The starting design was an antibody Fv against human RNA-binding protein 26 (RBM26), and modelling could not place it reliably on the target. Every structure and outcome described here was computed, and none was measured in an experiment.

Target: TKLELRKVPPELNNISKLNEHFSRFGTLVNLQVAYNGDPEGALIQFATYEEAKKAISSTEAVLNNRFIKVYWHRE

Starting design: VH: QVQLQESGAGLVKPSETLSLTCGVAGGSFSGYYWSWIRQPPGKGLEWIGEIYHSGSTNYNPSLKSRVTISVDTSKSQFSLKLSSVTAADTAVYYCARLGYSYIPSWGYFDYWGQGTLVTVSS VL: DIQMTQSPSILSASVGDRVTITCRASQSISSWLAWYQQKPGKAPTLVIYDASSLESGVPSRFSGTESGTEFTLTISSLQPDDFATYYCQQYDSYPLTFGQGTKLEIK

Backbone model:
């Protein structure tokens, strides 16, 4: 249920911006900026797998930046 | 096959606005980014900016104060306006499609228009 | 902005030669690099994408490789049709940027 973002420009890597984009796909239960010490990284956790799947499958660019990478998070 | 064609005035006076339209045929307009790129005579290529079919834009910071890119999805067209032109804006202007891929390997230009020369002269 | 520096600026070669053109990025861009061929009076055409993938319809004598921030376009045996200007372009981040070009001329 967790997605990992990479290459988020630091000026856009904040809770407000990420919540605005990702809450359209479902209920967010966790949102961490600068994830794992990476100022360009973030972690997005949805309440359900289907919500996370909808988000990662979206063709809409995250924060209007098509170079931001979205991956399934690996524990 | 996707075909792109630039149109617009080839001569623009200094301080006025350069205006071009790119028509897209032979493929889907939706789901792609569409770009303008220019090349001054005898020189290299400069990315001007891009637009997604939804209207979202990204511009080269070097030009962003003077650039507007627009889209009309019902006509499969997108356009460029560049304000306050000078002789330095004389170039061949290309429209192009960004190749799309599921993985972040997209951002190259797979189809280009033939280009149109715009001369800025008194 | 990511600077793309091509070398050489002009390369003179004969039909049948093996040639290499180099493009250096000012920072890591992973494999997000394309090569274009442009003939006088024509739009650029895509040759290589993702650093090493050959575009459909491009002859197999073209190849691309990468090492760190250096990217190389190789033509294994030059043909007359290959004399043109070549550009690299990065798509790792905004703004999209091109190298200055390498003109490949007949010797």
């Amino acid at each position: 249920t967790k997605l990992e973002l990479r290459k988020v420009p630091p000026e856009l890597n904040n809770i407000s911006k990420l919540n605005e984009h990702f809450s359209r796909f479902g209920t967010l239960v966790n949102l961490q900026v600068a994830y794992n010490g990476d100022p360009e990284g973030a972690l997005i956790q949805f309440a359900t797998y289907e919500e996370a799947k909808k988000a990662i499958s979206s063709t809409e660019a995250v924060l209007n930046n098509r170079f931001i990478k979205v991956y399934w998070h690996r524990e | 096959q996707v075909q792109l064609q630039e149109s617009g005035a080839g001569l623009v006076k200094p301080s006025e606005t350069l205006s071009l339209t790119c028509g897209v045929a032979g493929g889907s307009f939706s789901g792609y980014y569409w770009s303008w790129i220019r090349q001054p005579p005898g020189k290299g290529l400069e990315w001007i900016g891009e637009i997604y079919h939804s209207g979202s834009t990204n511009y080269n910071p070097s030009l962003k104060s003077r650039v507007t890119i627009s889209v009309d999805t019902s006509k499969s067209q997108f356009s460029l306006k560049l304000s306050s032109v000078t002789a330095a804006d004389t170039a061949v202007y290309y429209c192009a499609r960004l190749g799309y891929s599921y993985i972040p390997s997209w951002g190259y230009f797979d189809y280009w228009g033939q280009g149109t020369l715009v001369t800025v002269s008194s | 902005d990511i600077q793309m520096t091509q070398s050489p600026s002009i390369l003179s070669a004969s039909v049948g030669d093996r040639v290499t053109i180099t493009c250096r990025a000012s920072q890591s861009i992973s494999s997000w690099l394309a090569w274009y061929q442009q003939k006088p009076g024509k739009a650029p055409t895509l040759v290589i994408y993702d650093a090493s993938s050959l575009e459909s319809g491009v002859p197999s004598r073209f190849s691309g490789t990468e090492s760190g921030t250096e990217f190389t376009l190789t033509i294994s045996s030059l043909q007359p049709d290959d004399f043109a200007t070549y550009y690299c372009q990065q798509y790792d981040s905004y703004p999209l940027t091109f190298g200055q070009g390498t003109k490949l001329e007949i010797k």

Binder residues carry H: for the heavy chain or L: for the light, and target residues have no prefix. Numbering runs sequentially along each chain. Each design was built on, and compared with, the best one so far, called the baseline.

## Design 1

H:S101→D + H:I103→W + H:W106→F added an acid to CDR-H3 and redistributed its aromatic rings. None of the old residues had dependable contacts. The design ranked as poorly as the start, and its pose was still unresolved.

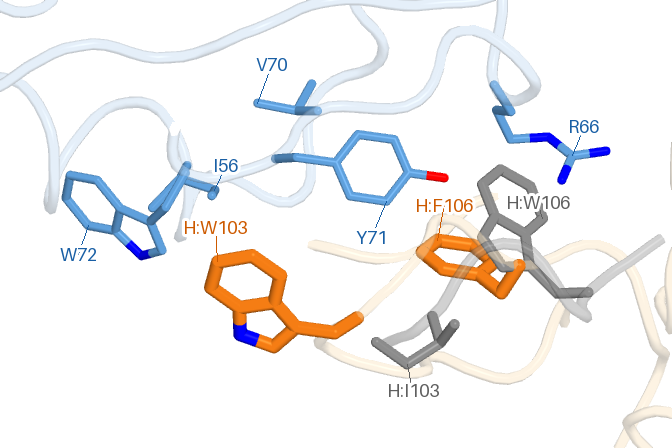
H:I103→W and H:W106→F with I56, R66, V70, Y71 and W72, showing old side chains in gray, new ones in orange and target residues in blue. Throughout, dashed lines are the polar contacts of just the one model drawn; some don't hold up in repeat predictions, and the text doesn't count them.

## Design 2

H:I103→F + L:Q27→R put a ring in CDR-H3 and a positive charge in CDR-L1, at positions with no known partners. The ranking stayed equally poor, and no clear pose emerged.

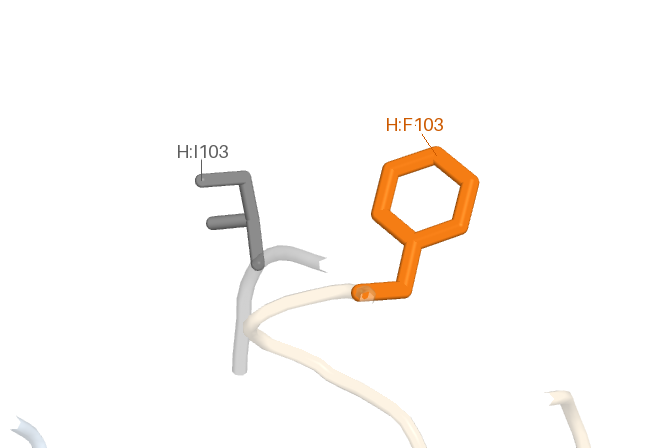
H:I103→F, with no target residue near enough to draw.

## Design 3

H:L98→D + H:G99→S + H:I103→F made the base of the unplaced CDR-H3 more polar and its middle more aromatic. This ranked level with the start and likewise found no definite site.

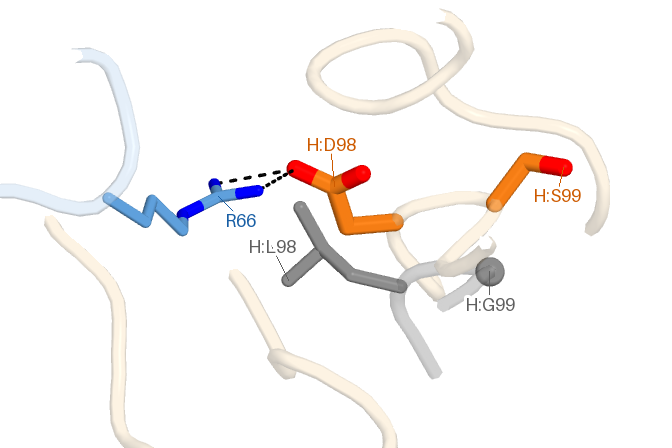
H:L98→D and H:G99→S with R66.

## Design 4

H:S54→R + H:I103→F paired a long, basic side chain in CDR-H2 with the phenylalanine. Neither old residue had an assignable contact. The pair slightly outperformed the start in silico and became the baseline. Its placement remained uncertain, so no contact explained the gain.

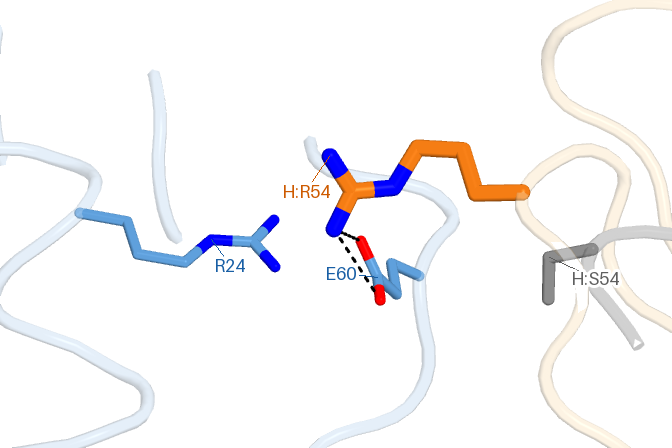
H:S54→R with R24 and E60.

## Design 5

H:R54→S + L:S30→Y removed the arginine and added a ring to CDR-L1, both at sites without established partners. The result ranked worse. Losing the arginine may have mattered, but there was no trustworthy pose, and the two mutations could not be separated.

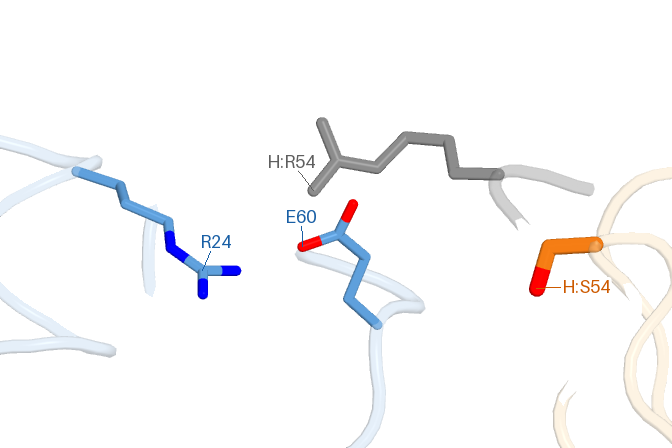
H:R54→S with R24 and E60.

## Design 6

H:T57→W + H:F103→Y + L:D92→V altered three loops whose contacts were still undefined. It ranked about the same and was not kept. Here the model did suggest contacts: H:W57 made a backbone hydrogen bond to N64 and L:V92 grazed F67, while H:Y103 had no lasting partner.

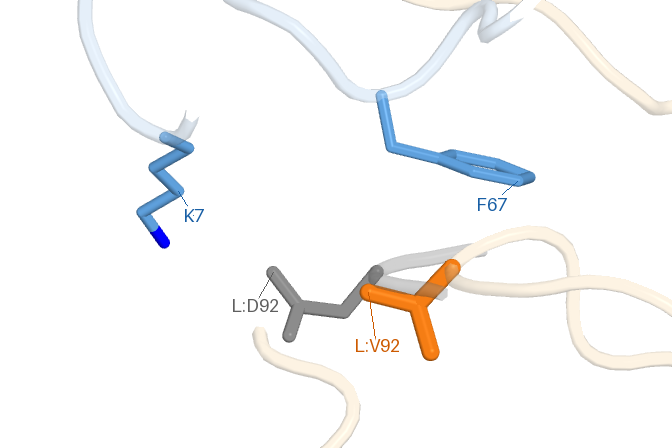
L:D92→V with K7 and F67.

## Design 7

H:W106→N + H:G107→Y + L:Y91→L shifted aromatic bulk along CDR-H3 and took a ring from CDR-L3. What the old residues touched was unknown. The ranking hardly moved, the pose stayed ambiguous, and the baseline stood.

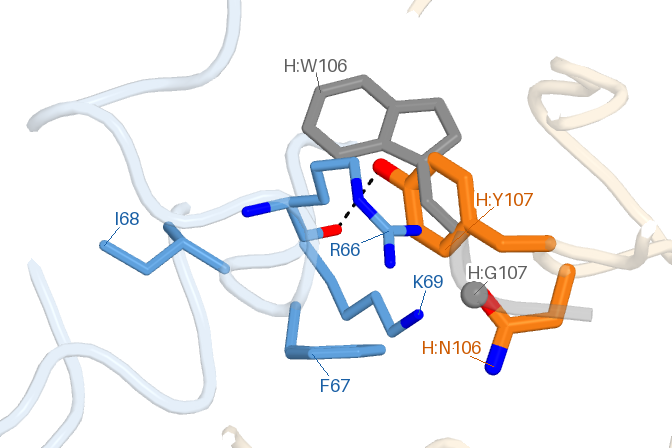
H:W106→N and H:G107→Y with R66, F67, I68 and K69, the old binder overlaid on the new pose.

## Design 8

H:H53→R + H:R54→S moved the arginine one place along CDR-H2, which had no reliable contacts in the baseline. This probably ranked worse, and it offered no settled pose from which to infer a cause.

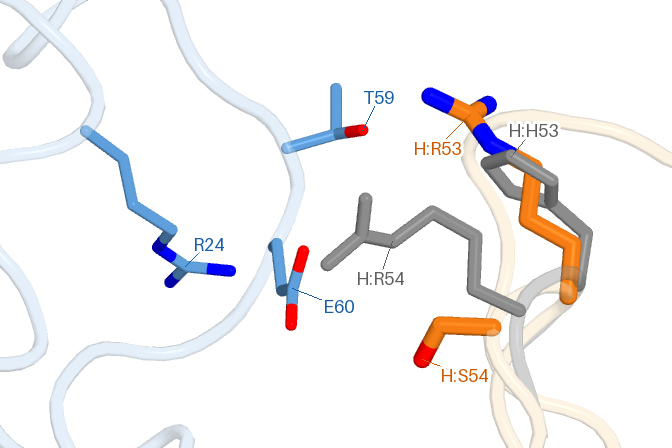
H:H53→R and H:R54→S with R24, T59 and E60.

## Design 9

H:R54→S + H:L98→G + H:S105→D restored the CDR-H2 serine, removed a side chain at the base of CDR-H3 and added an acid further along. The old residues had no defined partners. This design ranked better and became the baseline, retaining H:F103.

The Fv now had a definite pose. H:G98 made a backbone hydrogen bond to R66, H:D105 formed a salt bridge with K69, and H:S54 made no consistent contact. Removing the leucine plausibly made room for R66 while the aspartate matched the lysine's charge, though neither effect was isolated.

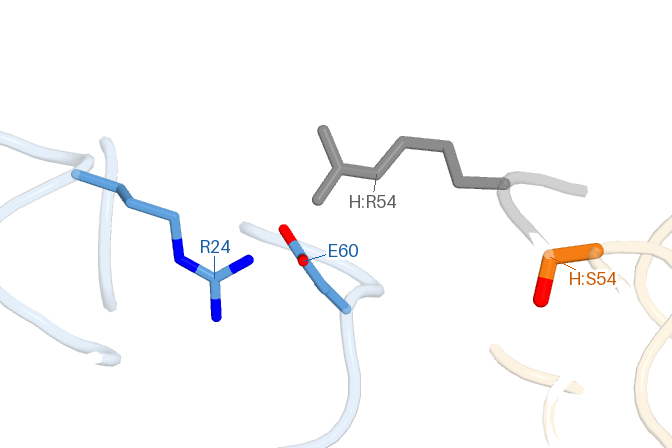
H:R54→S with R24 and E60.

## Design 10

H:S54→K + H:G98→E replaced an unengaged serine and the glycine that bonded to R66. The design underperformed in silico and lost its defined pose. Glutamate might seem a natural partner for arginine, but space may have mattered more than charge at this position. The lysine could also have contributed.

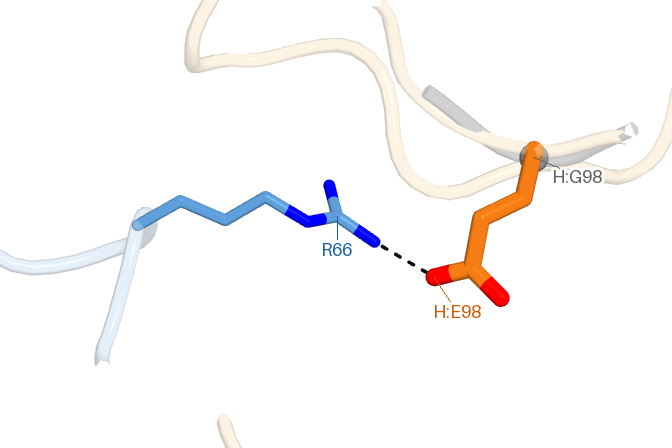
H:G98→E with R66.

## Design 11

H:G98→L + H:P104→G + H:D105→S changed the glycine bonded to R66, a proline that brushed R66, F67 and K69, and the aspartate paired with K69. It ranked far worse, and the Fv could no longer be placed. Renewed crowding, a floppier loop and the missing salt bridge were all plausible causes.

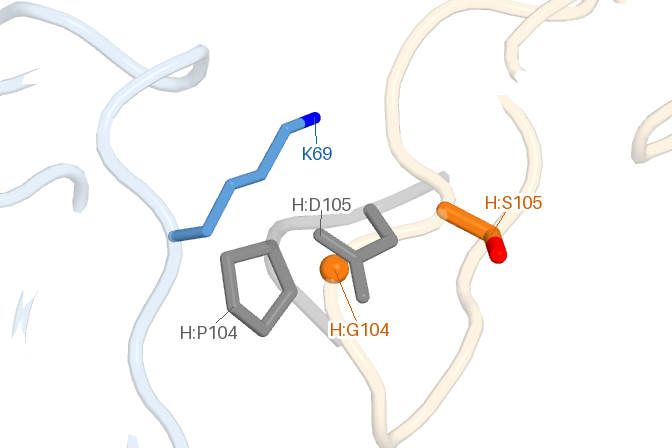
H:P104→G and H:D105→S with K69, the old binder overlaid on the new pose.

## Design 12

The mutations were H:W106→T + L:S30→D + L:S93→R. Beforehand, H:W106 made a backbone hydrogen bond to R66, L:S30 had no regular partner, and L:S93 only skimmed F67. The combination outperformed the baseline in silico and was carried forward.

L:D30 formed a salt bridge with K7, L:R93 formed another with E40, and L:D92 settled against K7. H:T106 made only glancing contact with R66, and H:G98 lost its bond to that residue. The complementary charges on the light chain probably outweighed these losses.

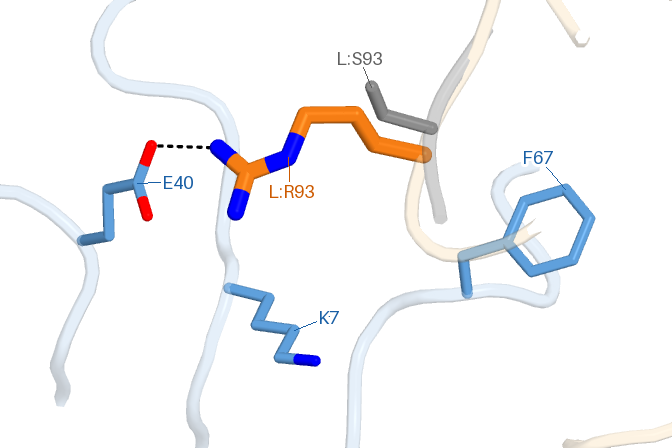
L:S93→R with K7, E40 and F67.

## Design 13

L:D30→Y exchanged the acid paired with K7 for a neutral ring. The design ranked worse. The tyrosine found no stable partner, and L:D92 traded its packing against K7 for a backbone hydrogen bond. H:G98 regained its bond to R66, evidently without compensating. As a lone mutation, this gave direct evidence for the aspartate, most likely because of its charge.

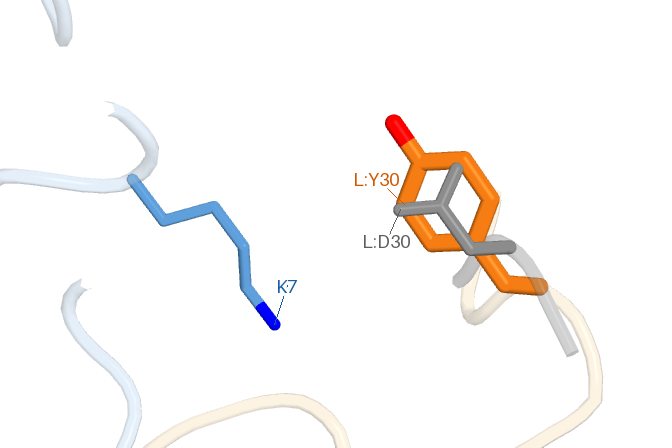
L:D30→Y with K7.

## Design 14

H:D105→E + H:T106→W + L:D30→S lengthened the acid paired with K69, replaced the threonine that grazed R66, and removed an acid paired with K7. In silico, it slightly underperformed.

H:E105 kept the K69 salt bridge. Backbone hydrogen bonds formed from H:W106 and H:G98 to R66 and from L:D92 to K7, but L:S30 engaged nothing steadily. Those bonds may have partly offset the lost K7 salt bridge.

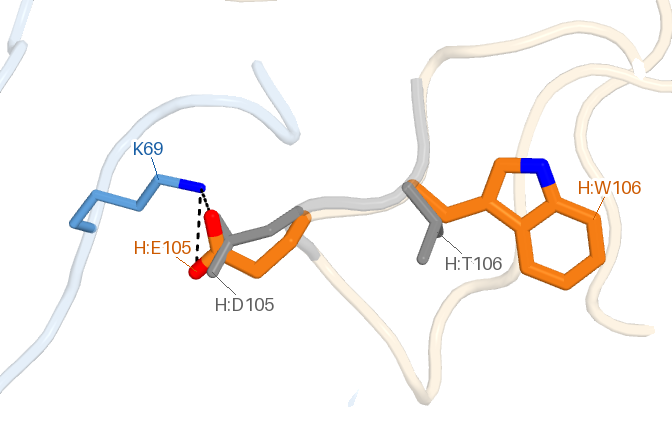
H:D105→E and H:T106→W with K69.

## Design 15

H:G98→S + H:F103→Y introduced hydroxyl groups at two positions that had no persistent contact in the baseline. The pair ranked better, and both mutations were kept.

H:S98 hydrogen-bonded to R66, H:P104 gained a backbone hydrogen bond to the same residue, and H:D105 came to rest against F67. H:Y102 lost its packing with T59, and H:Y103 stayed unengaged. Serine was the likelier contributor, being small enough to fit yet able to bond, although an indirect effect of the tyrosine remained possible.

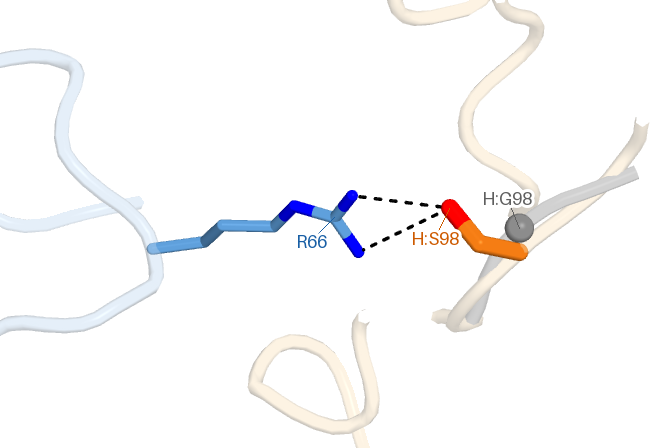
H:G98→S with R66.

## Design 16

H:G99→P + H:S101→Y + H:P104→T changed a glycine in faint contact with R66, a serine lying against T59, and the proline whose backbone bonded to R66. It underperformed the baseline in silico.

H:P99 still only brushed R66, H:Y101 grazed K69, and H:T104 made a backbone hydrogen bond to K69. H:Y100 bonded to the backbone of T59 and leaned on R66, while H:Y102 returned to T59. However, the bond from H:S98 to R66 disappeared, as did the L:D30 salt bridge and L:D92 packing at K7. Relocating the proline may have reshaped the loop and shifted the Fv, trading valuable contacts for lesser ones.

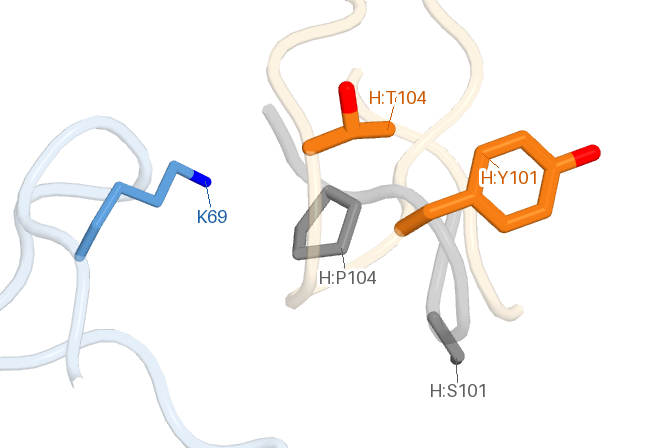
H:P104→T and H:S101→Y with K69, the old binder overlaid on the new pose.

## The resulting design

Design 15 was the best overall and ranked far better than the start, with a moderately confident predicted interface. It carried H:L98→S + H:I103→Y + H:S105→D + H:W106→T + L:S30→D + L:S93→R.

Final design: VH: QVQLQESGAGLVKPSETLSLTCGVAGGSFSGYYWSWIRQPPGKGLEWIGEIYHSGSTNYNPSLKSRVTISVDTSKSQFSLKLSSVTAADTAVYYCARSGYSYYPDTGYFDYWGQGTLVTVSS VL: DIQMTQSPSILSASVGDRVTITCRASQSIDSWLAWYQQKPGKAPTLVIYDASSLESGVPSRFSGTESGTEFTLTISSLQPDDFATYYCQQYDRYPLTFGQGTKLEIK

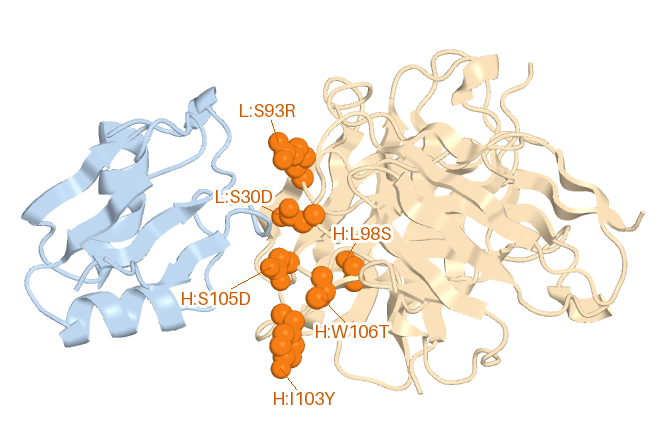
The final complex, with the target in pale blue, the binder in pale orange and side chains changed from the start as orange spheres.

## What this target wants

The predictions favored a binder that surrounds the target loop from N64 to F67, especially R66. That arginine lay against H:Y33, formed a salt bridge with H:E50, and hydrogen-bonded to H:S98 and the backbone of H:P104. Beside it, H:T57 and H:N58 hydrogen-bonded to N64, L:Y94 covered N65 and F67, and L:L96 gave F67 a further nonpolar surface. The small H:S101 rested on T59.

Around this core, the models preferred complementary charges: an acid at H:105 for K69, aspartates at L:30 and L:92 for K7, and arginine at L:93 for E40. Only L:30 was tested alone, so the other preferences are less certain.

The predictions also favored a small residue at H:98, ideally serine. They argued against leucine or glutamate there, against removing the acids at L:30 and H:105, and against reworking CDR-H3 in ways that replace H:P104.